The starting design was a nanobody lying across the β-strands and adjoining loops of its target, the immunity protein Imm1 from Planctomycetaceae, with all three CDRs and part of the framework in contact.

Target sequence: MEQMFLIMLPGNGYKAEKLRVAKLSLSEARSIVEKLTGEFCEGIYANLFDDNEDYVNILGGHEGKYVCTYNTLMEGSLFVYRPGCSTMSPKDERVSINESDYYPPEVIVDAETAAQLLYEFIRQGNIPDGFNWHE

Starting nanobody: QVQLQESGGGLVQPGGSLRLSCAASGSTGYRVREGWYRQAPGKQREQVATIYDEDFIIYADSVKGRFTISRDNAKNTVYLQMNSLKPEDTAVYYCNARYLTPGGNAYSSWGQGTQVTVSS

Predicted structure:
């Protein structure tokens, strides 16, 4: 009937914070995304409890910069791209999203986009429409 | 890296029981969930039972009341007790576990599978 989701955040020390939710408001999604500080190895993981085994990752937070992916067991990852972009530059101009990880600017999004993704994923239970998804 | 090893499969008559085990070894991150999946010839893999950290458990409708998933944290082992087996339960059973790195990225490991055959 009502779908249940697990949201995990990197925790203090050896323990990740876990949330089990059936729904999430946009303001709650924004609050969760803003917990990312951009320190090394921080991210948000979310999955639907059913047998789909897909999950969303939201990484980053440094200077309000995020990378968002939708992941499947069989097909790898899709990234949210900025409008009008569909491929990563193979090279050079990388942007920091935390103190250790760098990504091409085409996949760097803001906190509002990351929050909308988390909100829509929790609402729909599969890859949300309305985002510019590419490999 | 986590390695998963299943055991306990075999041939059993309808109405019989088997207990599958999945032992995890190697380096692990934060455990998200562990589960049993099965695949019969010519069919897609399906979830059988999943246990999340903190004992949230999900069963496929076809096995509810007959199968029980459990975990022994000290042994890093997940079990599937299968009772009242039916020919329709014939499949290769796979253990799967998903882990989360401190940075929030996830990875999964699969076992090699163990054959369960329920023959009338």

All structures here were predicted, and all changes in binding were computed rather than measured. Residues are numbered sequentially along each chain, without an antibody numbering scheme.

In CDR1, Val32 rested on the target's Met8 and Tyr45. CDR2 gathered Tyr52, Phe56 and Ile58 around target Phe49, while CDR3 laid Arg98 and Ala106 against target Tyr45 and Tyr55. Each candidate was built on the best design so far, and its replacements were carried forward only if it ranked better.

The first candidate had leucine in place of both Asp53 and Gly103, and its predicted binding outlook was strongly negative. Asp53 had formed a salt bridge with target Lys18, and Gly103 had made backbone hydrogen bonds with target Cys41 and Gly43. No reliable complex emerged, so the lost charge and crowding at the glycine both remained possible causes.

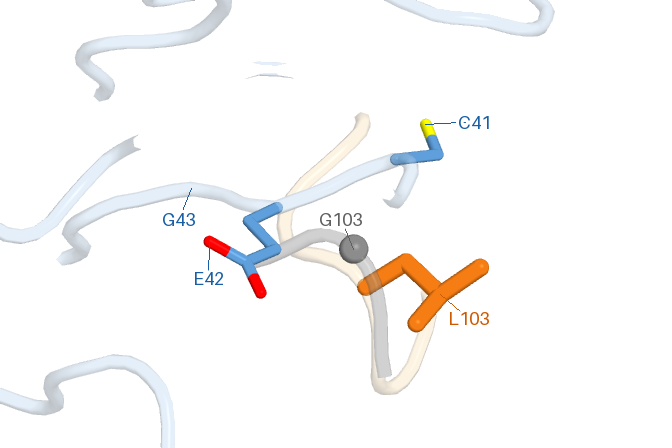
Leucine in place of Gly103 near target Cys41, Glu42 and Gly43, with the old residue gray, the new one orange and the target's residues blue. These views use one predicted model apiece and draw its polar contacts as dashes; the text counts only contacts that most of the models share.

Arginine in place of Pro102 was computed to be equivalent to the starting design. The proline only grazed target Cys41, and the arginine merely brushed Cys41 and Glu42 without forming a salt bridge.

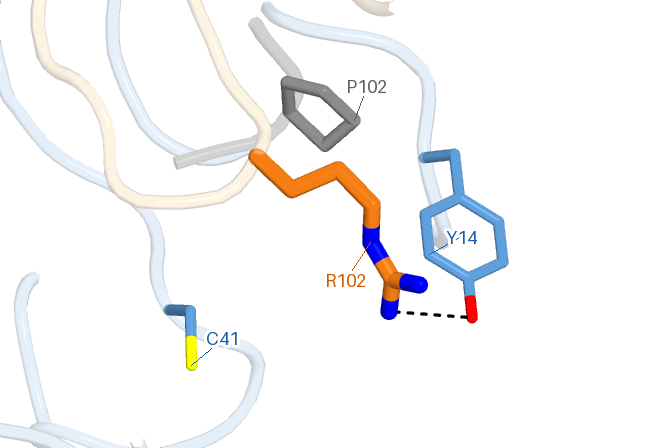
Arginine in place of Pro102, with target Tyr14 and Cys41.

Next came lysine in place of Arg98 and isoleucine in place of Leu100, which I'd call a heavy loss for predicted binding. Arg98 had hydrogen-bonded to target Tyr45 and the Glu53 backbone, and Leu100 had leaned on target Met8 and Tyr45. Conservative as both replacements were, the binder could no longer be placed with confidence.

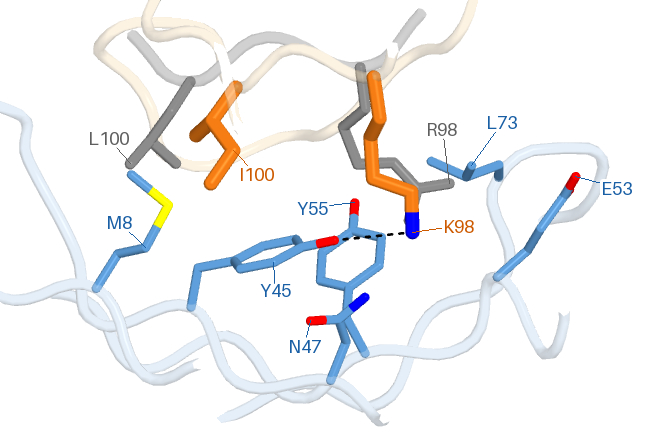
Lysine in place of Arg98 and isoleucine in place of Leu100, with target Met8, Tyr45, Glu53 and Tyr55.

Histidine in place of Arg98, with isoleucine in place of Gly103, was flagged as probably far looser than the start. There was no trustworthy pose to inspect. Histidine lacks arginine's reach, and a branched residue might have distorted the loop at the glycine, but these effects could not be separated.

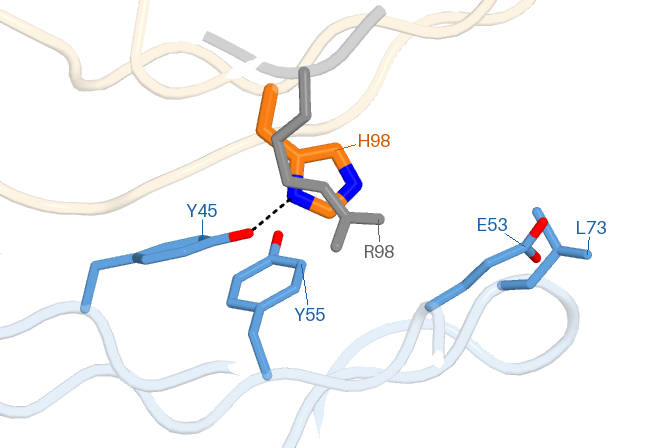
Histidine in place of Arg98, with target Tyr45, Glu53 and Tyr55.

In this model, serine in place of Arg33, methionine in place of Arg98 and serine in place of Gly103 appeared to leave the nanobody worse at binding. Ser33 hydrogen-bonded to target Asn52, and Met98 lay against target Tyr45, Tyr55 and Leu73. Ser103 found target Asp101 but gave up the glycine's backbone bonds, and binder Tyr52 slipped off target Phe49.

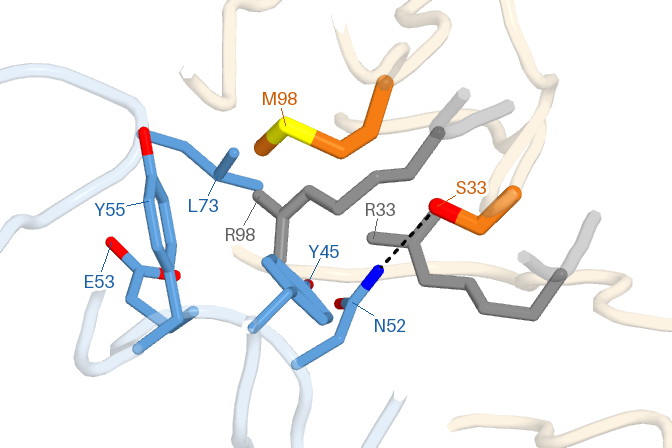
Methionine in place of Arg98 and serine in place of Arg33, with target Tyr45, Asn52, Tyr55 and Leu73.

For methionine in place of Arg98 alone, the predicted outlook was positive, and this became the best design so far. Methionine lost the arginine's hydrogen bonds but stayed against target Tyr45 and Tyr55, suggesting that these rings suited a flexible, nonpolar partner. Binder Arg33 now bonded to target Tyr45, Asn47 and the Asn52 backbone, although binder Asp53 lost its salt bridge. The previous setback therefore probably came from one or both serines.

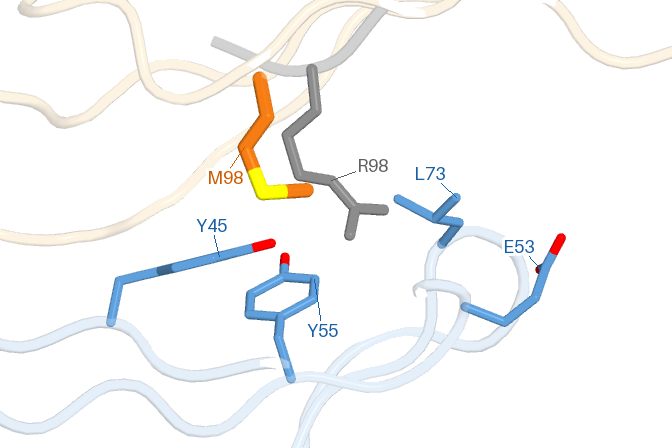
Methionine in place of Arg98, with target Tyr45, Glu53 and Tyr55.

Against that design, phenylalanine in place of Tyr30, lysine in place of Arg31 and glycine in place of Arg33 were computed to be far worse. No dependable complex was obtained. Glycine could not supply Arg33's new hydrogen bonds, a plausible cause, but Tyr30 and Arg31 had also been engaged, bonding to target Ala16 and Lys18 respectively.

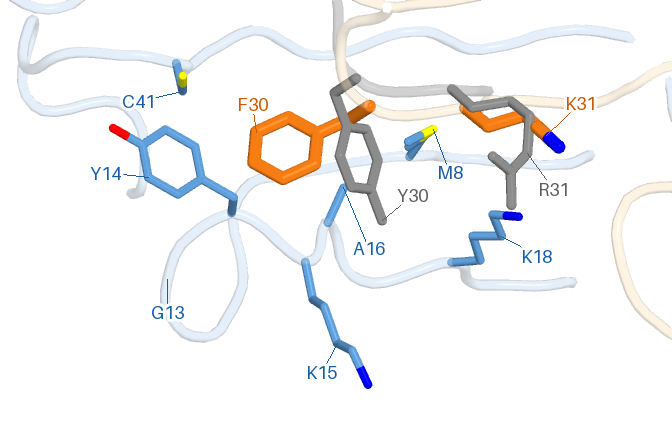
Phenylalanine in place of Tyr30 and lysine in place of Arg31, with target Met8, Ala16 and Lys18.

I'd call serine in place of Arg33, with isoleucine in place of Leu100, a large predicted loss. Isoleucine kept the contact with target Met8, whereas serine scarcely reached target Asn52 and made none of the arginine's hydrogen bonds. That made the short serine the likelier culprit, though binder Tyr30 also lost its packing against target Met8 and Ala16.

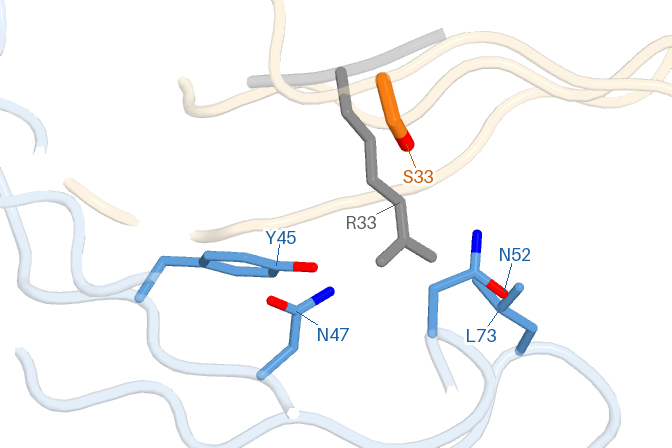
Serine in place of Arg33, with target Tyr45, Asn47 and Asn52.

Tyrosine in place of Arg33, with arginine in place of Pro102, was flagged as probably tighter than the best design so far, and both were kept. Tyr33 lay against target Asn52 and hydrogen-bonded to it, while binder Leu100 and Ala106 gained contacts with target Gly43 and Asn57 respectively. Arg102 remained peripheral and had been neutral earlier, so I suspect the tyrosine mattered more, although it was never tested alone.

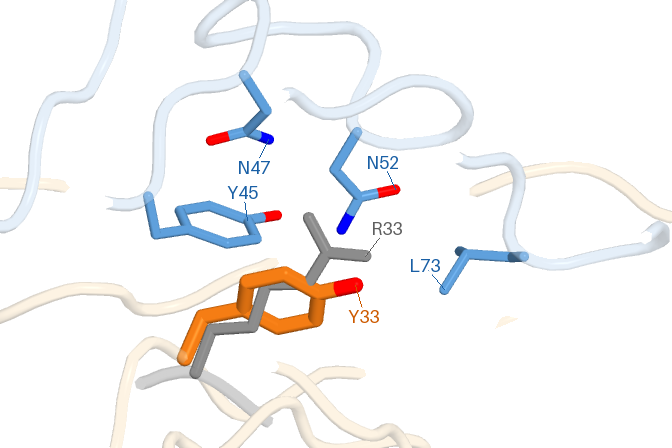
Tyrosine in place of Arg33, with target Tyr45, Asn47 and Asn52.

As modelled, glutamate in place of Tyr52, methionine in place of Arg102 and tyrosine in place of Gly103 left binding much weaker. Tyr52 had covered target Leu6 and Phe49 and hydrogen-bonded to Asn47, Lys18 and the Phe49 backbone. Glutamate traded all that for a salt bridge with target Arg20. Met102 made little contact, Tyr103 exchanged a backbone bond to target Asn98 for packing against Glu42 and Ser100, and CDR1 lost its backbone bonds to target Lys18.

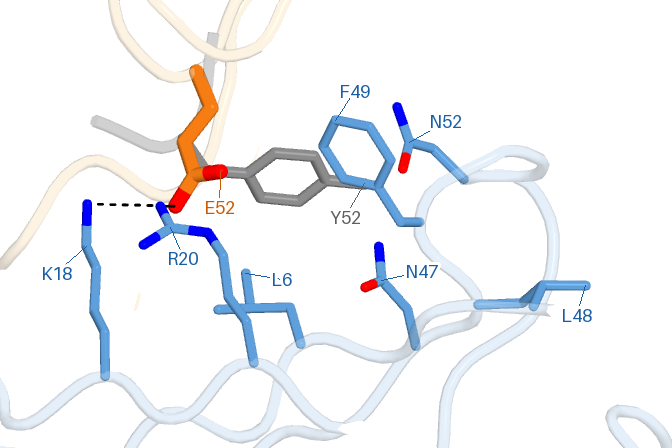
Glutamate in place of Tyr52, with target Leu6, Arg20, Asn47 and Phe49.

Isoleucine in place of Phe56 had a neutral predicted outlook and was not kept. The phenylalanine had spanned target Leu6, Lys18, Leu19, Arg20 and Phe49, while isoleucine reached only Phe49. The contacts did not explain why this cost so little.

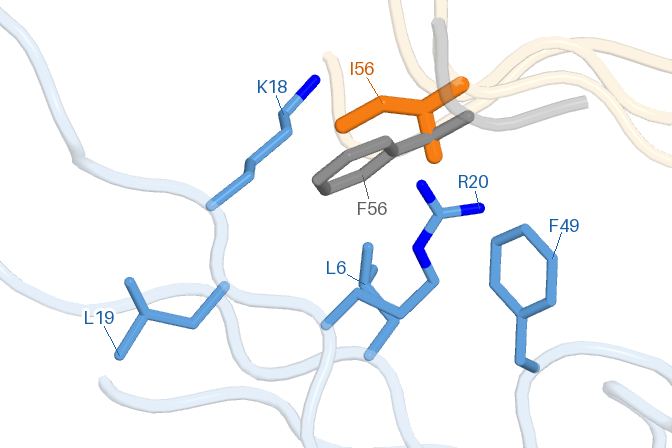
Isoleucine in place of Phe56, with target Leu6, Lys18, Arg20 and Phe49.

Compared with the best design so far, valine in place of Gly29, tryptophan in place of Phe56 and arginine in place of Asn105 were computed to be better, and all were carried forward. Val29 had no consistent contact, and Trp56 covered the same residues as phenylalanine. Arg105 exchanged a hydrogen bond to target Tyr103 for a salt bridge with Asp101 and packing against Leu59. Either that charge pairing or the broader ring could have helped.

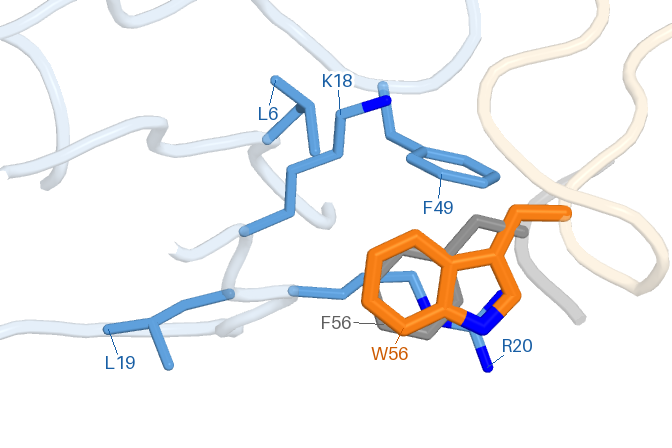
Tryptophan in place of Phe56, with target Leu6, Lys18, Arg20 and Phe49.

Lysine in place of Tyr52 I'd call a severe loss for predicted binding. Lysine still reached target Leu6, Phe49 and Asn47, and even added hydrogen bonds, while binder Asp53 regained its salt bridge. However, the backbone bonds from binder positions 31, 32 and 52 to target Lys18 disappeared. The rigid ring may have been holding both loops in register.

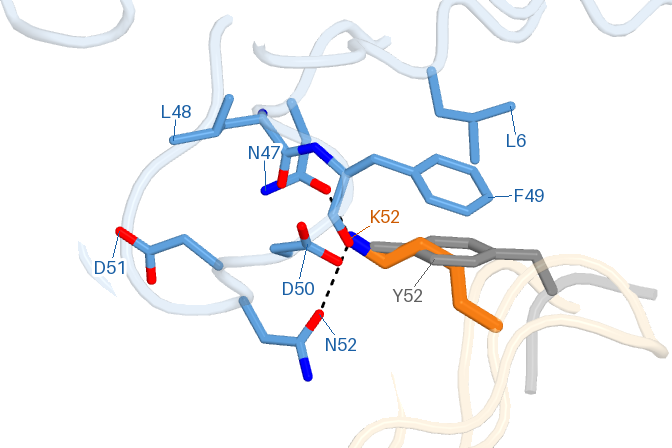
Lysine in place of Tyr52, with target Leu6, Asn47, Phe49 and Asn52.

Glycine in place of Val32, histidine in place of Thr50 and tyrosine in place of Ile58 were flagged as probably much looser. Glycine removed the valine's packing against target Met8 and Tyr45, and histidine lost the threonine's hydrogen bond to target Asn52. Tyr58 stayed on target Phe49 and Asp50, so the other replacements looked more suspect. Binder Tyr52 also lost its bond to target Asn47.

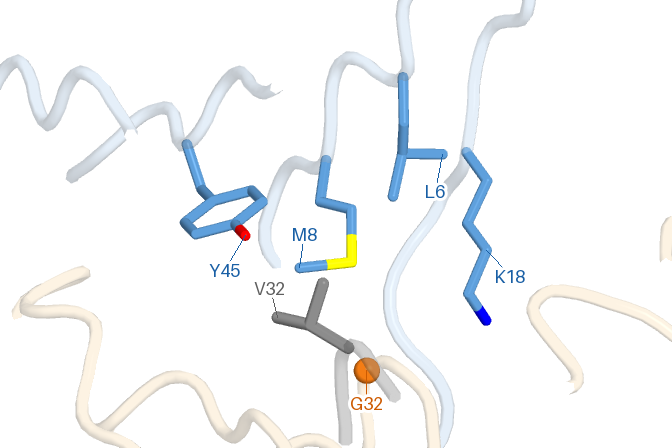
Glycine in place of Val32, with target Met8, Lys18 and Tyr45.

In the model, isoleucine in place of Arg31 and valine in place of Ile58 appeared to leave the nanobody far worse at binding. Their own contacts offered no explanation: position 31 kept its backbone bond to target Lys18, and position 58 still met target Phe49 and Asp50. The damage may have been indirect, since binder Tyr33 and Tyr52 lost their respective hydrogen bonds to target Asn52 and Asn47.

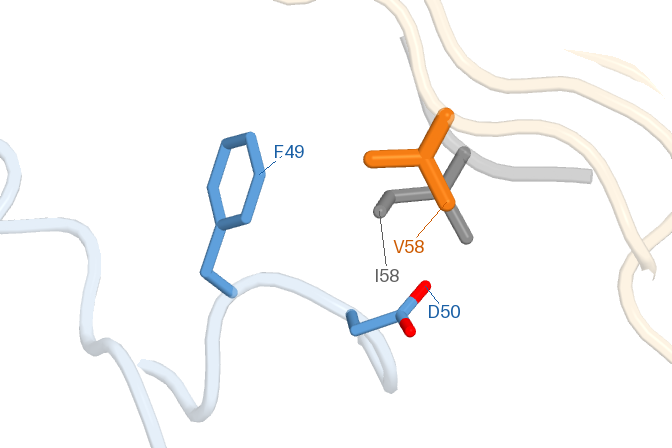
Valine in place of Ile58, with target Phe49 and Asp50.

With aspartate in place of Tyr52, phenylalanine in place of Gly104 and methionine in place of Ala106, the predicted outlook was strongly negative. No convincing pose remained. Gly104 and Ala106 had both bonded through their backbones to target Asn57, a close approach that bulky side chains might obstruct, but removing the Tyr52 ring could have been enough by itself.

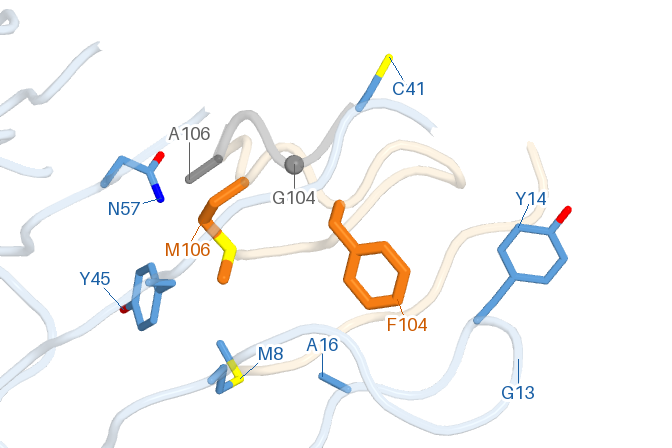
Phenylalanine in place of Gly104 and methionine in place of Ala106, with target Met8, Cys41, Tyr45 and Asn57.

Leucine in place of Tyr52 was computed to be far worse than the best design so far. It kept the contact with target Leu6 and the backbone bond to Lys18, but lost Phe49 and Asn47, while binder Tyr33 and Tyr37 stopped bonding to target Asn52. Hydrophobic bulk apparently could not substitute for a ring tipped with a hydroxyl.

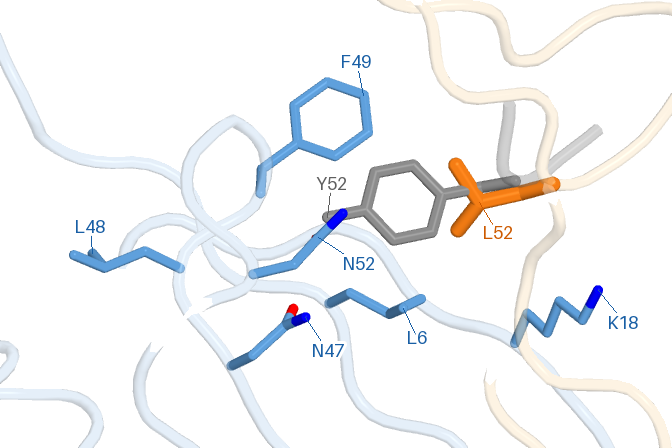
Leucine in place of Tyr52, with target Leu6, Lys18, Asn47 and Phe49.

I'd call asparagine in place of Thr50, phenylalanine in place of Ile58 and threonine in place of Arg105 neutral for predicted binding, and none was kept. Asn50 preserved the bond to target Asn52, Phe58 retained only target Asp50, and Thr105 lost the salt bridge to target Asp101. New packing by binder Tyr52 against target Asn47, and by Arg102 against target Phe40, may have compensated, or the bridge may have been worth little.

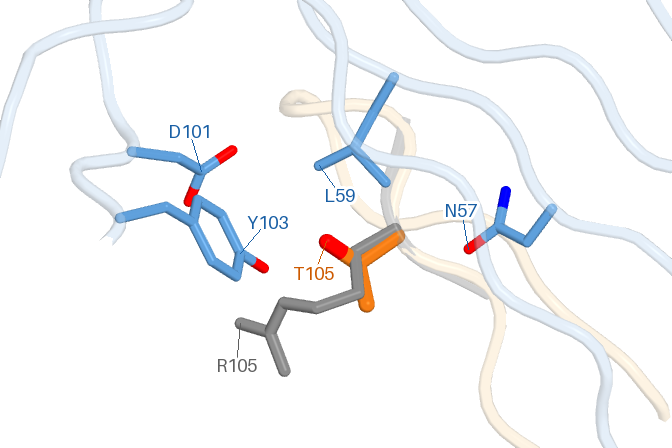
Threonine in place of Arg105, with target Asn57, Leu59, Asp101 and Tyr103.

The best design overall thus carried Val29, Tyr33, Trp56, Met98, Arg102 and Arg105. It had a confidently modelled interface and was predicted to bind far better than the start.

Final nanobody: QVQLQESGGGLVQPGGSLRLSCAASGSTVYRVYEGWYRQAPGKQREQVATIYDEDWIIYADSVKGRFTISRDNAKNTVYLQMNSLKPEDTAVYYCNAMYLTRGGRAYSSWGQGTQVTVSS

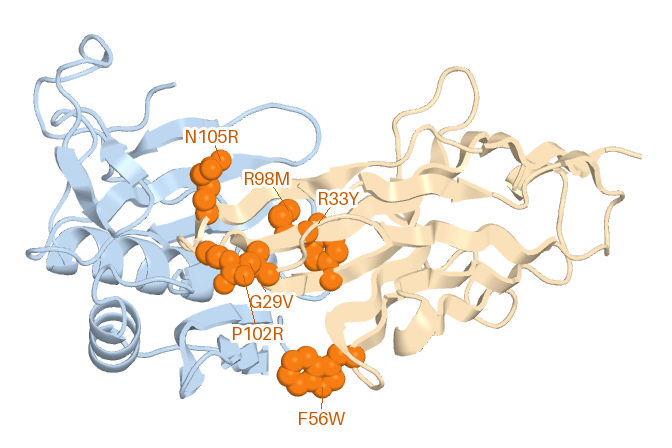
The whole final complex, with the target pale blue, the binder pale orange and the side chains that differ from the start as orange spheres.

For this target, the predictions most clearly favored tyrosine at binder position 52, covering target Leu6 and Phe49 while bonding to Asn47, and nonpolar methionine at 98, against target Tyr45 and Tyr55. Less directly, from combined replacements, they favored a large hydrogen-bonding residue at 33 and a small polar one at 50, both facing target Asn52, and valine at 32 over target Met8. Binder position 56 accepted several hydrophobic side chains beside target Phe49, and arginine at 105 suited target Asp101 without appearing essential.

The predictions argued against charged or aliphatic substitutes for binder Tyr52, against shrinking positions 32 or 33, and against isoleucine at 31 paired with valine at 58. They also favored leaving binder Gly103, Gly104 and Ala106 small, where the CDR3 backbone bonded to target Asn98 and Asn57, although these were only ever enlarged alongside other replacements.